Q: What is the target?

A: It is a bacterial transcription factor of the ArsR/SmtB metalloregulator family. The site spans a helical face and neighbouring strands. All structures and binding effects here come from computation, and none has been measured.

Q: The target sequence is: MSKQRAERSPADAALLFAALGDETRLGLLQRLSRGGPASISALAERFRVTRQGVTKHLHVLAAAGVIEGRREGRQHVWALNPTRLAEAGRCLETIARGWDDALSRLKAHLEDT

The starting binder, a nanobody, is: QVQLVETGGGLVQAGGSLRLSCVASGGGAKIYTMGWFRQAPGKERDFVAGIVVEDGTAYYQDSVKGRFTISRDNAKNTVYLQMNSLKPEDTAVYYCKALYSENGDEDGVDTVWGRGTLVTVSS

Computed backbone of the complex, before any changes:
């Protein structure tokens, strides 16, 4: 198994991933990614949860820096913060590369044995 | 209108500590989240820490976890950032951010930023 690099650790992003680790919250992020900024009413219609339930999830994502509420024209909308999501993506890529390294070492070991 | 005022910035040596404060004012507004972002020269504004007002749940950027603590005064719309074990790379202008609504109307949610407070960490 590859050793974790000291400079960047997946555990350091644990609270960010906890904010992302809910079925409804991931669904909200996917909707905002595909469809762009949306009002709470548009988001609530898409999901089978109350507006109050959707709002609580949006506040978690906002506190984690993943989304923000803002005014677009006459509407108040929720939008992704792509810089914060890229941070999560880089963390996942680090994990994925570590796994690939471990698999490569295992394959080489088995082939030599 | 919600207004945010940050205080507590300054010059500190590496390994030192600072405590930032952010006071939210604006009668009738409901604050849902508060947090801190920072912008180093030539860089984008970057998330540092955030807190959900209702239950106090806190979130941190990886590089500050374990060194910085966000907290809130339950009796006031004030958020703090305790910064310990400061490093030169923590040098930035720190901005307070709030997510709020004017009438408690969840459809009318908006974001407001403070003016920022400069933190300089010398080696």
């Amino acid at each position: 198994m590859s050793k974790q690099r000291a400079e960047r650790s997946p555990a350091d992003a644990a609270l960010l991933f906890a904010a992302l680790g809910d079925e409804t919250r991931l669904g909200l992020l996917q909707r905002l990614s595909r469809g762009g900024p949306a009002s709470i009413s548009a988001l609530a219609e898409r999901f089978r949860v109350t507006r109050q339930g959707v709002t609580k999830h949006l506040h978690v994502l906002a506190a984690a820096g993943v989304i923000e509420g803002r005014r677009e024209g006459r509407q108040h909308v929720w939008a992704l913060n792509p810089t914060r999501l890229a941070e999560a993506g880089r963390c996942l890529e680090t994990i994925a590369r570590g796994w690939d390294d471990a698999l490569s070492r295992l394959k080489a070991h088995l082939e030599d044995t | 209108q919600v207004q945010l005022v940050e205080t507590g910035g300054g010059l500190v040596q590496a390994g030192g500590s600072l405590r930032l404060s952010c006071v939210a004012s604006g009668g009738g507004a409901k604050i849902y989240t508060m947090g801190w972002f920072r912008q180093a020269p030539g860089k984008e504004r970057d998330f540092v820490a955030g807190i959900v007002v209702e239950d106090g749940t806190a979130y941190y950027q990886d590089s500050v976890k374990g060194r910085f603590t966000i907290s809130r005064d339950n009796a006031k719309n004030t958020v703090y950032l305790q910064m310990n074990s400061l490093k030169p790379e923590d040098t930035a202008v720190y901005y307070c951010k709030a997510l709020y609504s004017e009438n408690g109307d969840e459809d009318g949610v908006d974001t407001v930023w403070g003016r920022g407070t400069l933190v300089t960490v010398s080696s």

Numbering sequentially along each chain, how do they meet?

A: The binder's CDR1, CDR2 and framework Phe47 cover the target's surface around His59, Ala63 and Ala64. CDR3 reaches from the target's Ile40 and Arg51 to its strand residues Gly69, His76 and Trp78.

Q: Does p.Tyr32Asn/p.Gly50Arg/p.Tyr59Trp/p.Val109Leu reduce the binder's affinity?

A: Yes, predicted affinity decreases. In the starting design, the incumbent for now, binder Tyr32 rests on target His59, Gly50 and Tyr59 face Ala63, and Val109 meets Trp78. The variant has no reliable pose, and no single change can be blamed.

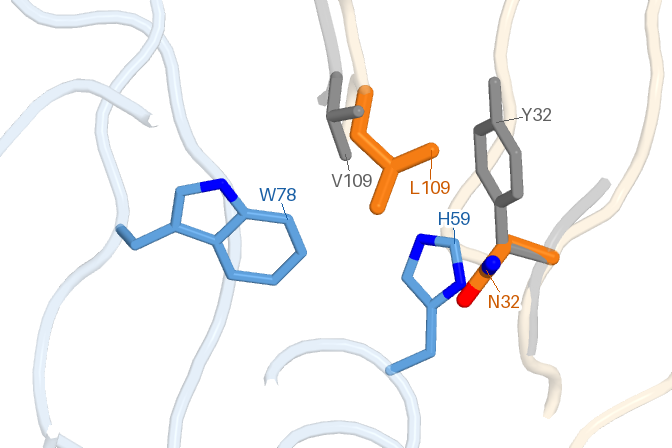
Binder p.Val109Leu and p.Tyr32Asn are overlaid on the earlier pose near target His59 and Trp78, with old side chains gray, new ones orange and target residues blue. Here and below, any dashes link polar atoms that lie close in one sampled model; the text counts only contacts that most of the models share.

Q: Does p.Thr33Asp/p.Gly50Ala/p.Ile51Leu/p.Glu106Asp weaken the interaction?

A: Yes, the modelled interaction weakens. Binder Thr33 lies against target His59 and Ala63, Gly50 and Ile51 graze Ala63, and Glu106 hydrogen-bonds to Thr55. The variant's placement is uncertain; burying charge at 33 or shortening 106 might contribute.

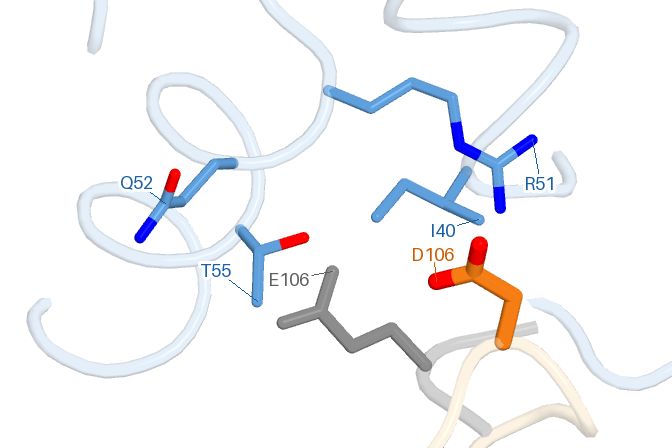
Binder p.Glu106Asp is overlaid on the earlier pose near target Arg51 and Thr55.

Q: How does p.Tyr32Gln/p.Tyr59Trp/p.Asp107Arg/p.Gly108His affect binding strength?

A: Predicted strength decreases, and no dependable pose emerges. Binder Asp107 forms a salt bridge with target Arg51, so arginine there could turn attraction into repulsion. The other changes, facing the target's His59, Ala63 and His76, may also matter.

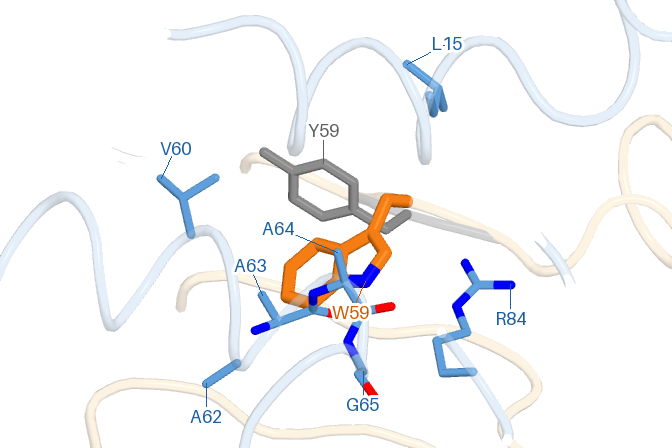
Binder p.Tyr59Trp is overlaid on the earlier pose near target Leu15, Ala63 and Ala64.

Q: True or false: with p.Leu99Ile, the binder no longer binds as well as the incumbent.

A: False; it is predicted to bind better and becomes the incumbent. In CDR3, leucine touches target Trp78, whereas isoleucine also reaches Ala62 and Glu68. Binder Val109 additionally settles against Gly69 and His76. Branching nearer the backbone seems to suit this junction of helix and strand.

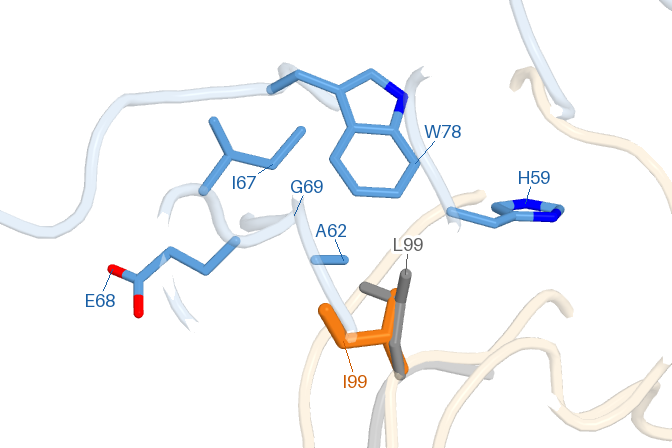
Binder p.Leu99Ile is shown with target Ala62, Glu68 and Trp78.

Q: Suppose p.Tyr32Glu/p.Ile51Met/p.Glu106Asp/p.Asp107Phe were present. Would this be a poorer binder?

A: Yes, a much poorer one in the prediction, with no trustworthy pose. Binder Phe107 cannot keep the salt bridge to target Arg51, and Asp106 may fall short of His59, which Glu106 now hydrogen-bonds. The changes at 32 and 51 prevent a clean attribution.

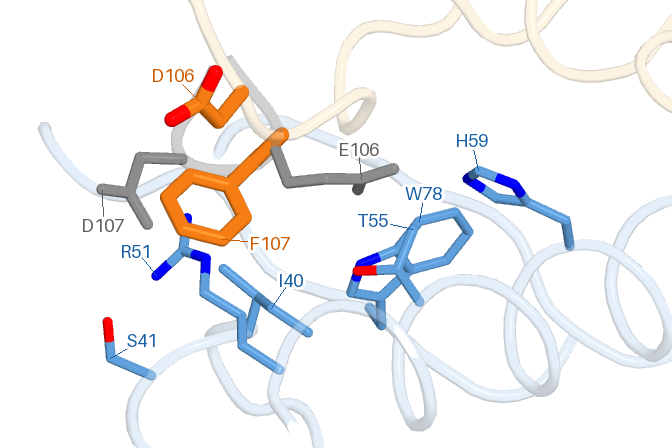
Binder p.Asp107Phe and p.Glu106Asp are overlaid on the earlier pose near target Arg51, Thr55 and His59.

Q: Does p.Asp110Asn compromise recognition?

A: Yes, predicted recognition suffers badly. Binder Asp110, in CDR3, pairs with target Arg71, while the variant cannot be placed reliably. Asparagine has a similar shape but no charge, suggesting that the charge matters.

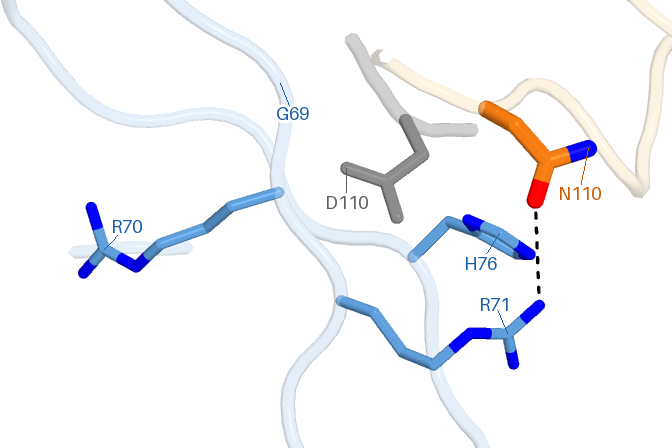
Binder p.Asp110Asn is shown with target Arg71 and His76.

Q: Does p.Gly50Arg alone reduce affinity?

A: Yes, computed affinity falls sharply, leaving no convincing pose. Binder Gly50, in CDR2, only brushes target Ala63. A long, charged side chain probably has no room against that helix.

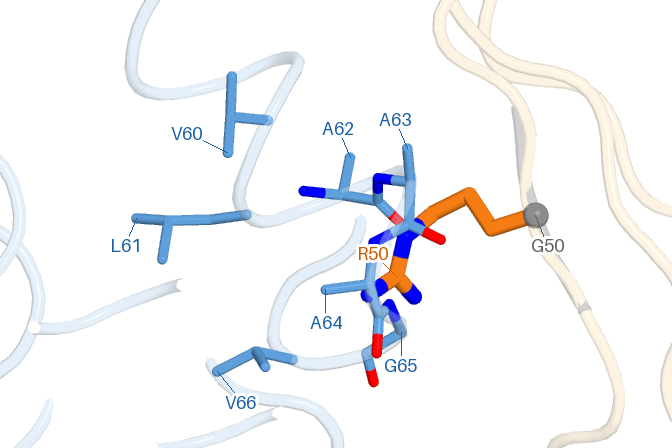
Binder p.Gly50Arg is overlaid on the earlier pose near target Ala63 and Ala64.

Q: Does p.Gly108Leu weaken the interaction?

A: No, the predicted interaction tightens greatly, making this the incumbent. Binder Gly108 scarcely meets target His76, whereas leucine lies against it. The added nonpolar contact, and perhaps a stiffer CDR3, apparently outweighs a lost hydrogen bond between binder Glu44 and target Thr83.

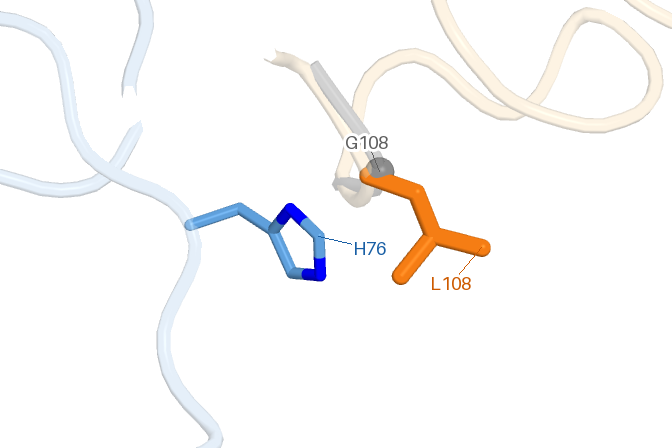
Binder p.Gly108Leu is shown with target His76.

Q: What does p.Tyr32Thr/p.Tyr59Val/p.Glu106Ile/p.Asp107Glu do to binding strength?

A: Predicted strength increases, and all these changes enter the incumbent. Binder Thr32 keeps the contact with target His59. Val59 retains Ala63 and Ala64 but gives up Leu15 and Val60. Ile106 trades a hydrogen bond to Thr55 for packing against Ile40 and Arg51. Glu107 keeps the Arg51 salt bridge, touches Ile40 and hydrogen-bonds to Ser41.

Elsewhere, binder Val52 meets target His59 and Val60, and binder Lys97 pairs with Glu68, though binder Asp110 loses a hydrogen bond to the Arg71 backbone. This variant alone cannot apportion the credit.

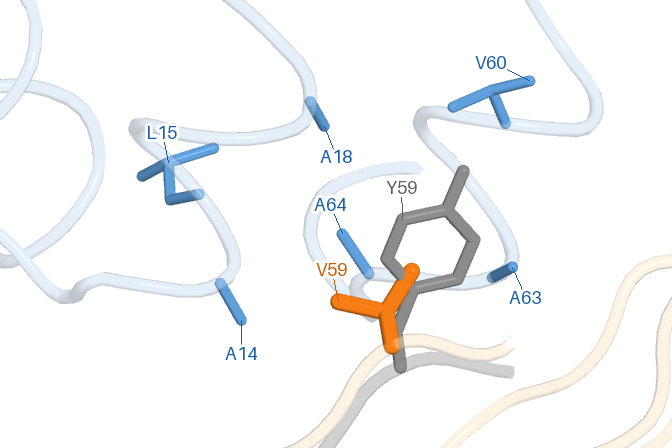
Binder p.Tyr59Val is shown with target Leu15, Val60, Ala63 and Ala64.

Q: True or false: with p.Val52Leu, the binder falls behind the incumbent.

A: True, it is expected to bind far less well. Binder Val52, in CDR2, nestles against target His59 and Val60. Leucine yields no reliable pose, perhaps because it crowds them.

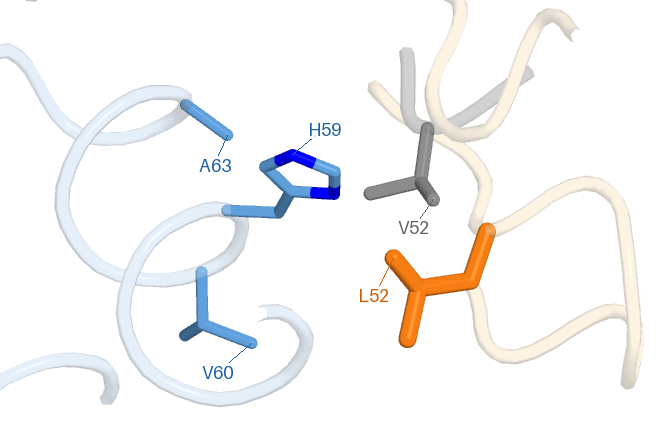
Binder p.Val52Leu is shown with target His59 and Val60.

Q: Would p.Val59Ile make a poorer binder?

A: Yes, a poorer one, by prediction. Binder Ile59 keeps target Ala63 and Ala64 and adds Val60. Binder Glu102 also gains a salt bridge to Arg71, and Asp110 regains its hydrogen bond to that residue's backbone. These added contacts do not explain the decline.

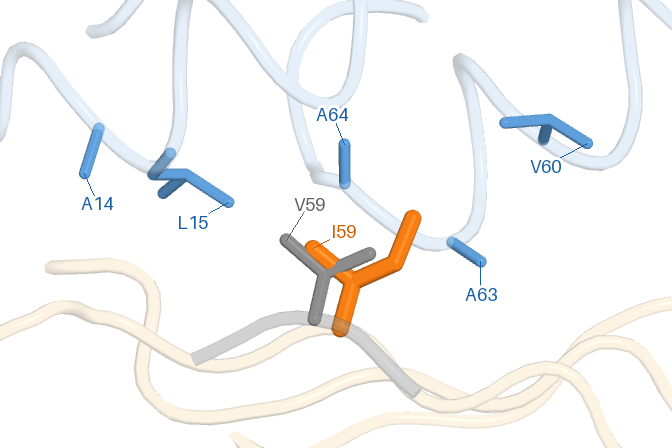
Binder p.Val59Ile is shown with target Val60, Ala63 and Ala64.

Q: Does p.Val52Ile compromise recognition?

A: Yes, modelled recognition is severely compromised, and the pose becomes uncertain. Isoleucine preserves valine's branching but adds a carbon, so size may be the limit beside target His59 and Val60.

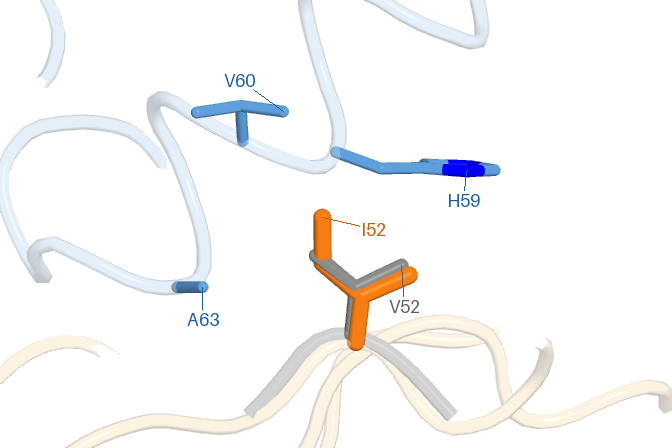
Binder p.Val52Ile is overlaid on the earlier pose near target His59 and Val60.

Q: Does p.Thr33Ser reduce affinity?

A: Yes, predicted affinity drops steeply. Binder Thr33, in CDR1, now contacts target Ala62 and Ala63; serine gives no dependable pose. The missing methyl group probably helps cover those alanines.

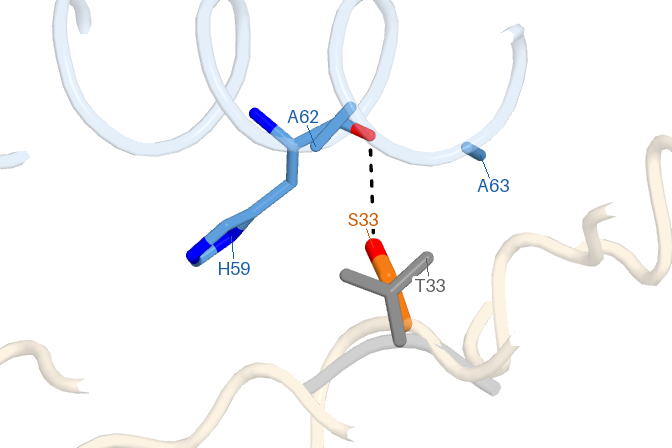
Binder p.Thr33Ser is shown with target Ala62 and Ala63.

Q: Does p.Thr33Gln/p.Val59Tyr/p.Ile99Met/p.Leu108Tyr weaken the interaction?

A: Yes, the computed interaction weakens greatly, with no credible pose. Longer side chains replace binder residues fitted against the target's Ala62 to Ala64, Trp78 and His76. Crowding is plausible, but its source is unresolved.

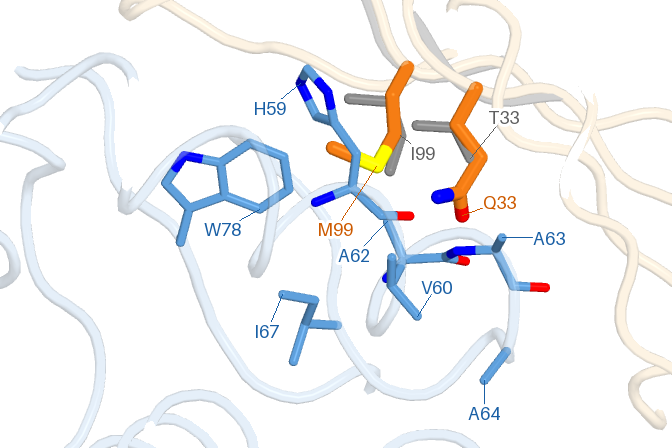
Binder p.Ile99Met and p.Thr33Gln are overlaid on the earlier pose near target Ala62, Ala63 and Trp78.

Q: What is the impact of p.Thr33Val/p.Gly50Leu/p.Leu108Lys/p.Thr111Asn on binding strength?

A: Predicted strength decreases sharply, and the placement is unreliable. Binder positions 33 and 50 face target Ala63, Leu108 covers His76, and Thr111 hydrogen-bonds to the Gly69 backbone. Bulk at 50 may again hurt, though any of the changes could contribute.

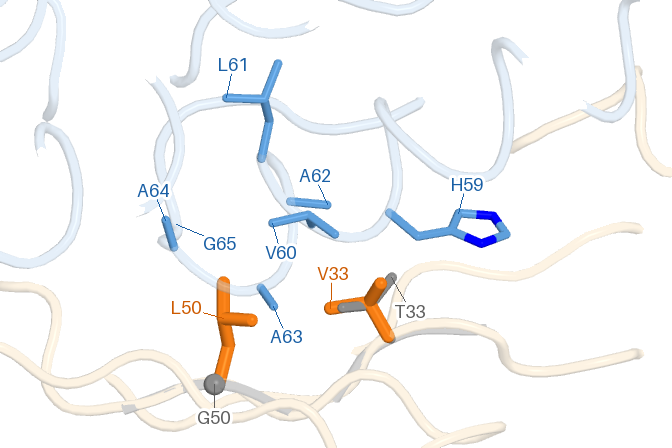
Binder p.Thr33Val and p.Gly50Leu are overlaid on the earlier pose near target Ala62 and Ala63.

Q: True or false: p.Val52Met/p.Ile106Tyr/p.Glu107Gln/p.Thr111Val binds less well than the incumbent.

A: True, far less well in the model, with no settled pose. Binder positions 52 and 106 grow, 107 loses the charge facing target Arg51, and 111 loses a hydroxyl beside Gly69. Their effects cannot be separated.

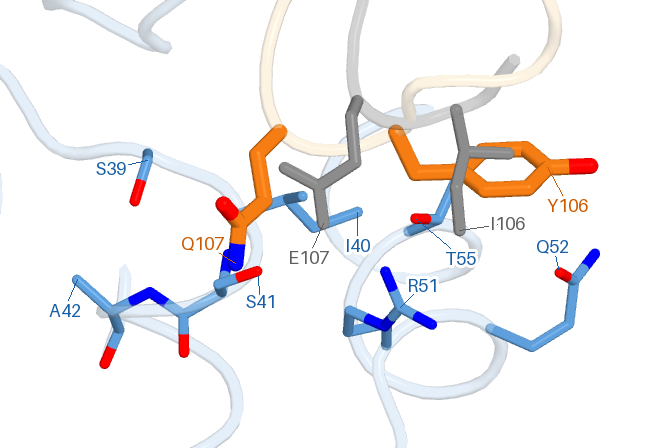
Binder p.Glu107Gln and p.Ile106Tyr are overlaid on the earlier pose near target Ile40, Ser41 and Arg51.

Q: Suppose p.Glu107Asp were present. Would the binder be poorer?

A: Yes, it is predicted to be much poorer. Aspartate keeps the salt bridge to target Arg51 but loses the Ile40 contact and Ser41 hydrogen bond. Binder Val52 also leaves target Val60. In this incumbent, glutamate's reach seems to matter beyond its charge.

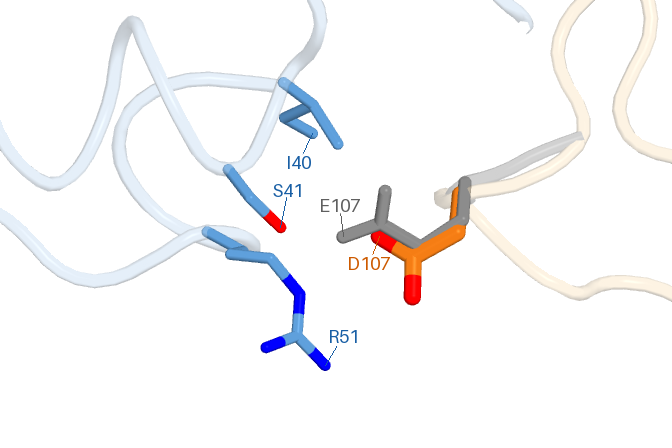
Binder p.Glu107Asp is shown with target Ile40, Ser41 and Arg51.

Q: Does p.Ile51Phe compromise recognition?

A: Yes, predicted recognition is much worse. Either side chain at this CDR2 position only skims target Ala63. Binder Asp110 regains its hydrogen bond to the Arg71 backbone, but Val52 loses target Val60. The ring may displace the loop, though the contacts explain little.

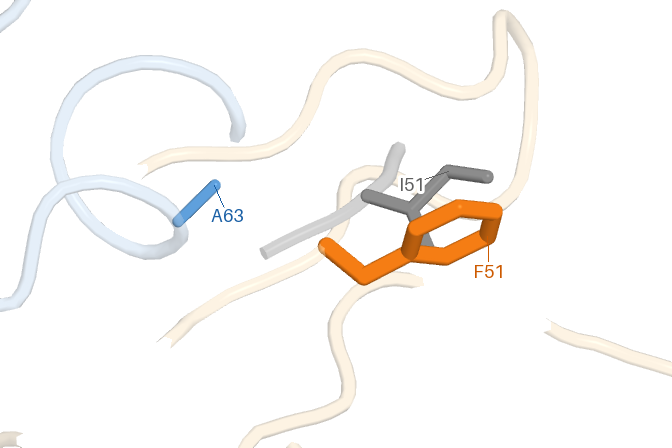
Binder p.Ile51Phe is shown with target Ala63.

Q: Which design is best overall?

A: The incumbent, p.Tyr32Thr/p.Tyr59Val/p.Leu99Ile/p.Glu106Ile/p.Asp107Glu/p.Gly108Leu, has a confidently modelled interface and is predicted to bind far better than the start.

Its sequence is: QVQLVETGGGLVQAGGSLRLSCVASGGGAKITTMGWFRQAPGKERDFVAGIVVEDGTAVYQDSVKGRFTISRDNAKNTVYLQMNSLKPEDTAVYYCKAIYSENGDIELVDTVWGRGTLVTVSS

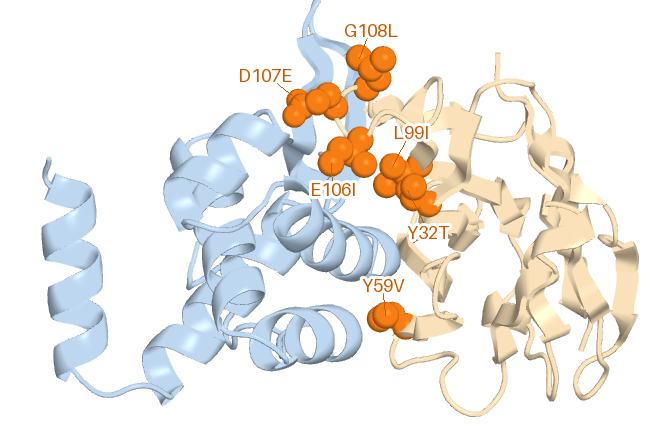
The final complex shows the target in pale blue, the binder in pale orange and side chains differing from the start as orange spheres.

Q: What does this target want from a binder?

A: Against the target's helix from His59 to Ala64, the predictions favor compact binder residues: Thr33, Gly50, Val52 and Val59, alongside the untested Phe47. In CDR3, they favor Ile99 against target Trp78, Leu108 against His76, and Glu107 reaching Ile40, Ser41 and Arg51. Binder Val109 and Thr111 hydrogen-bond to the target's strands, and Lys97 pairs with Glu68; like Thr32 and Ile106, they are never tested alone.

The predictions disfavor enlarging binder positions 50 to 52 or putting isoleucine at 59, trimming Thr33 or Glu107, and neutralizing Asp110, although that last result comes from an earlier incumbent.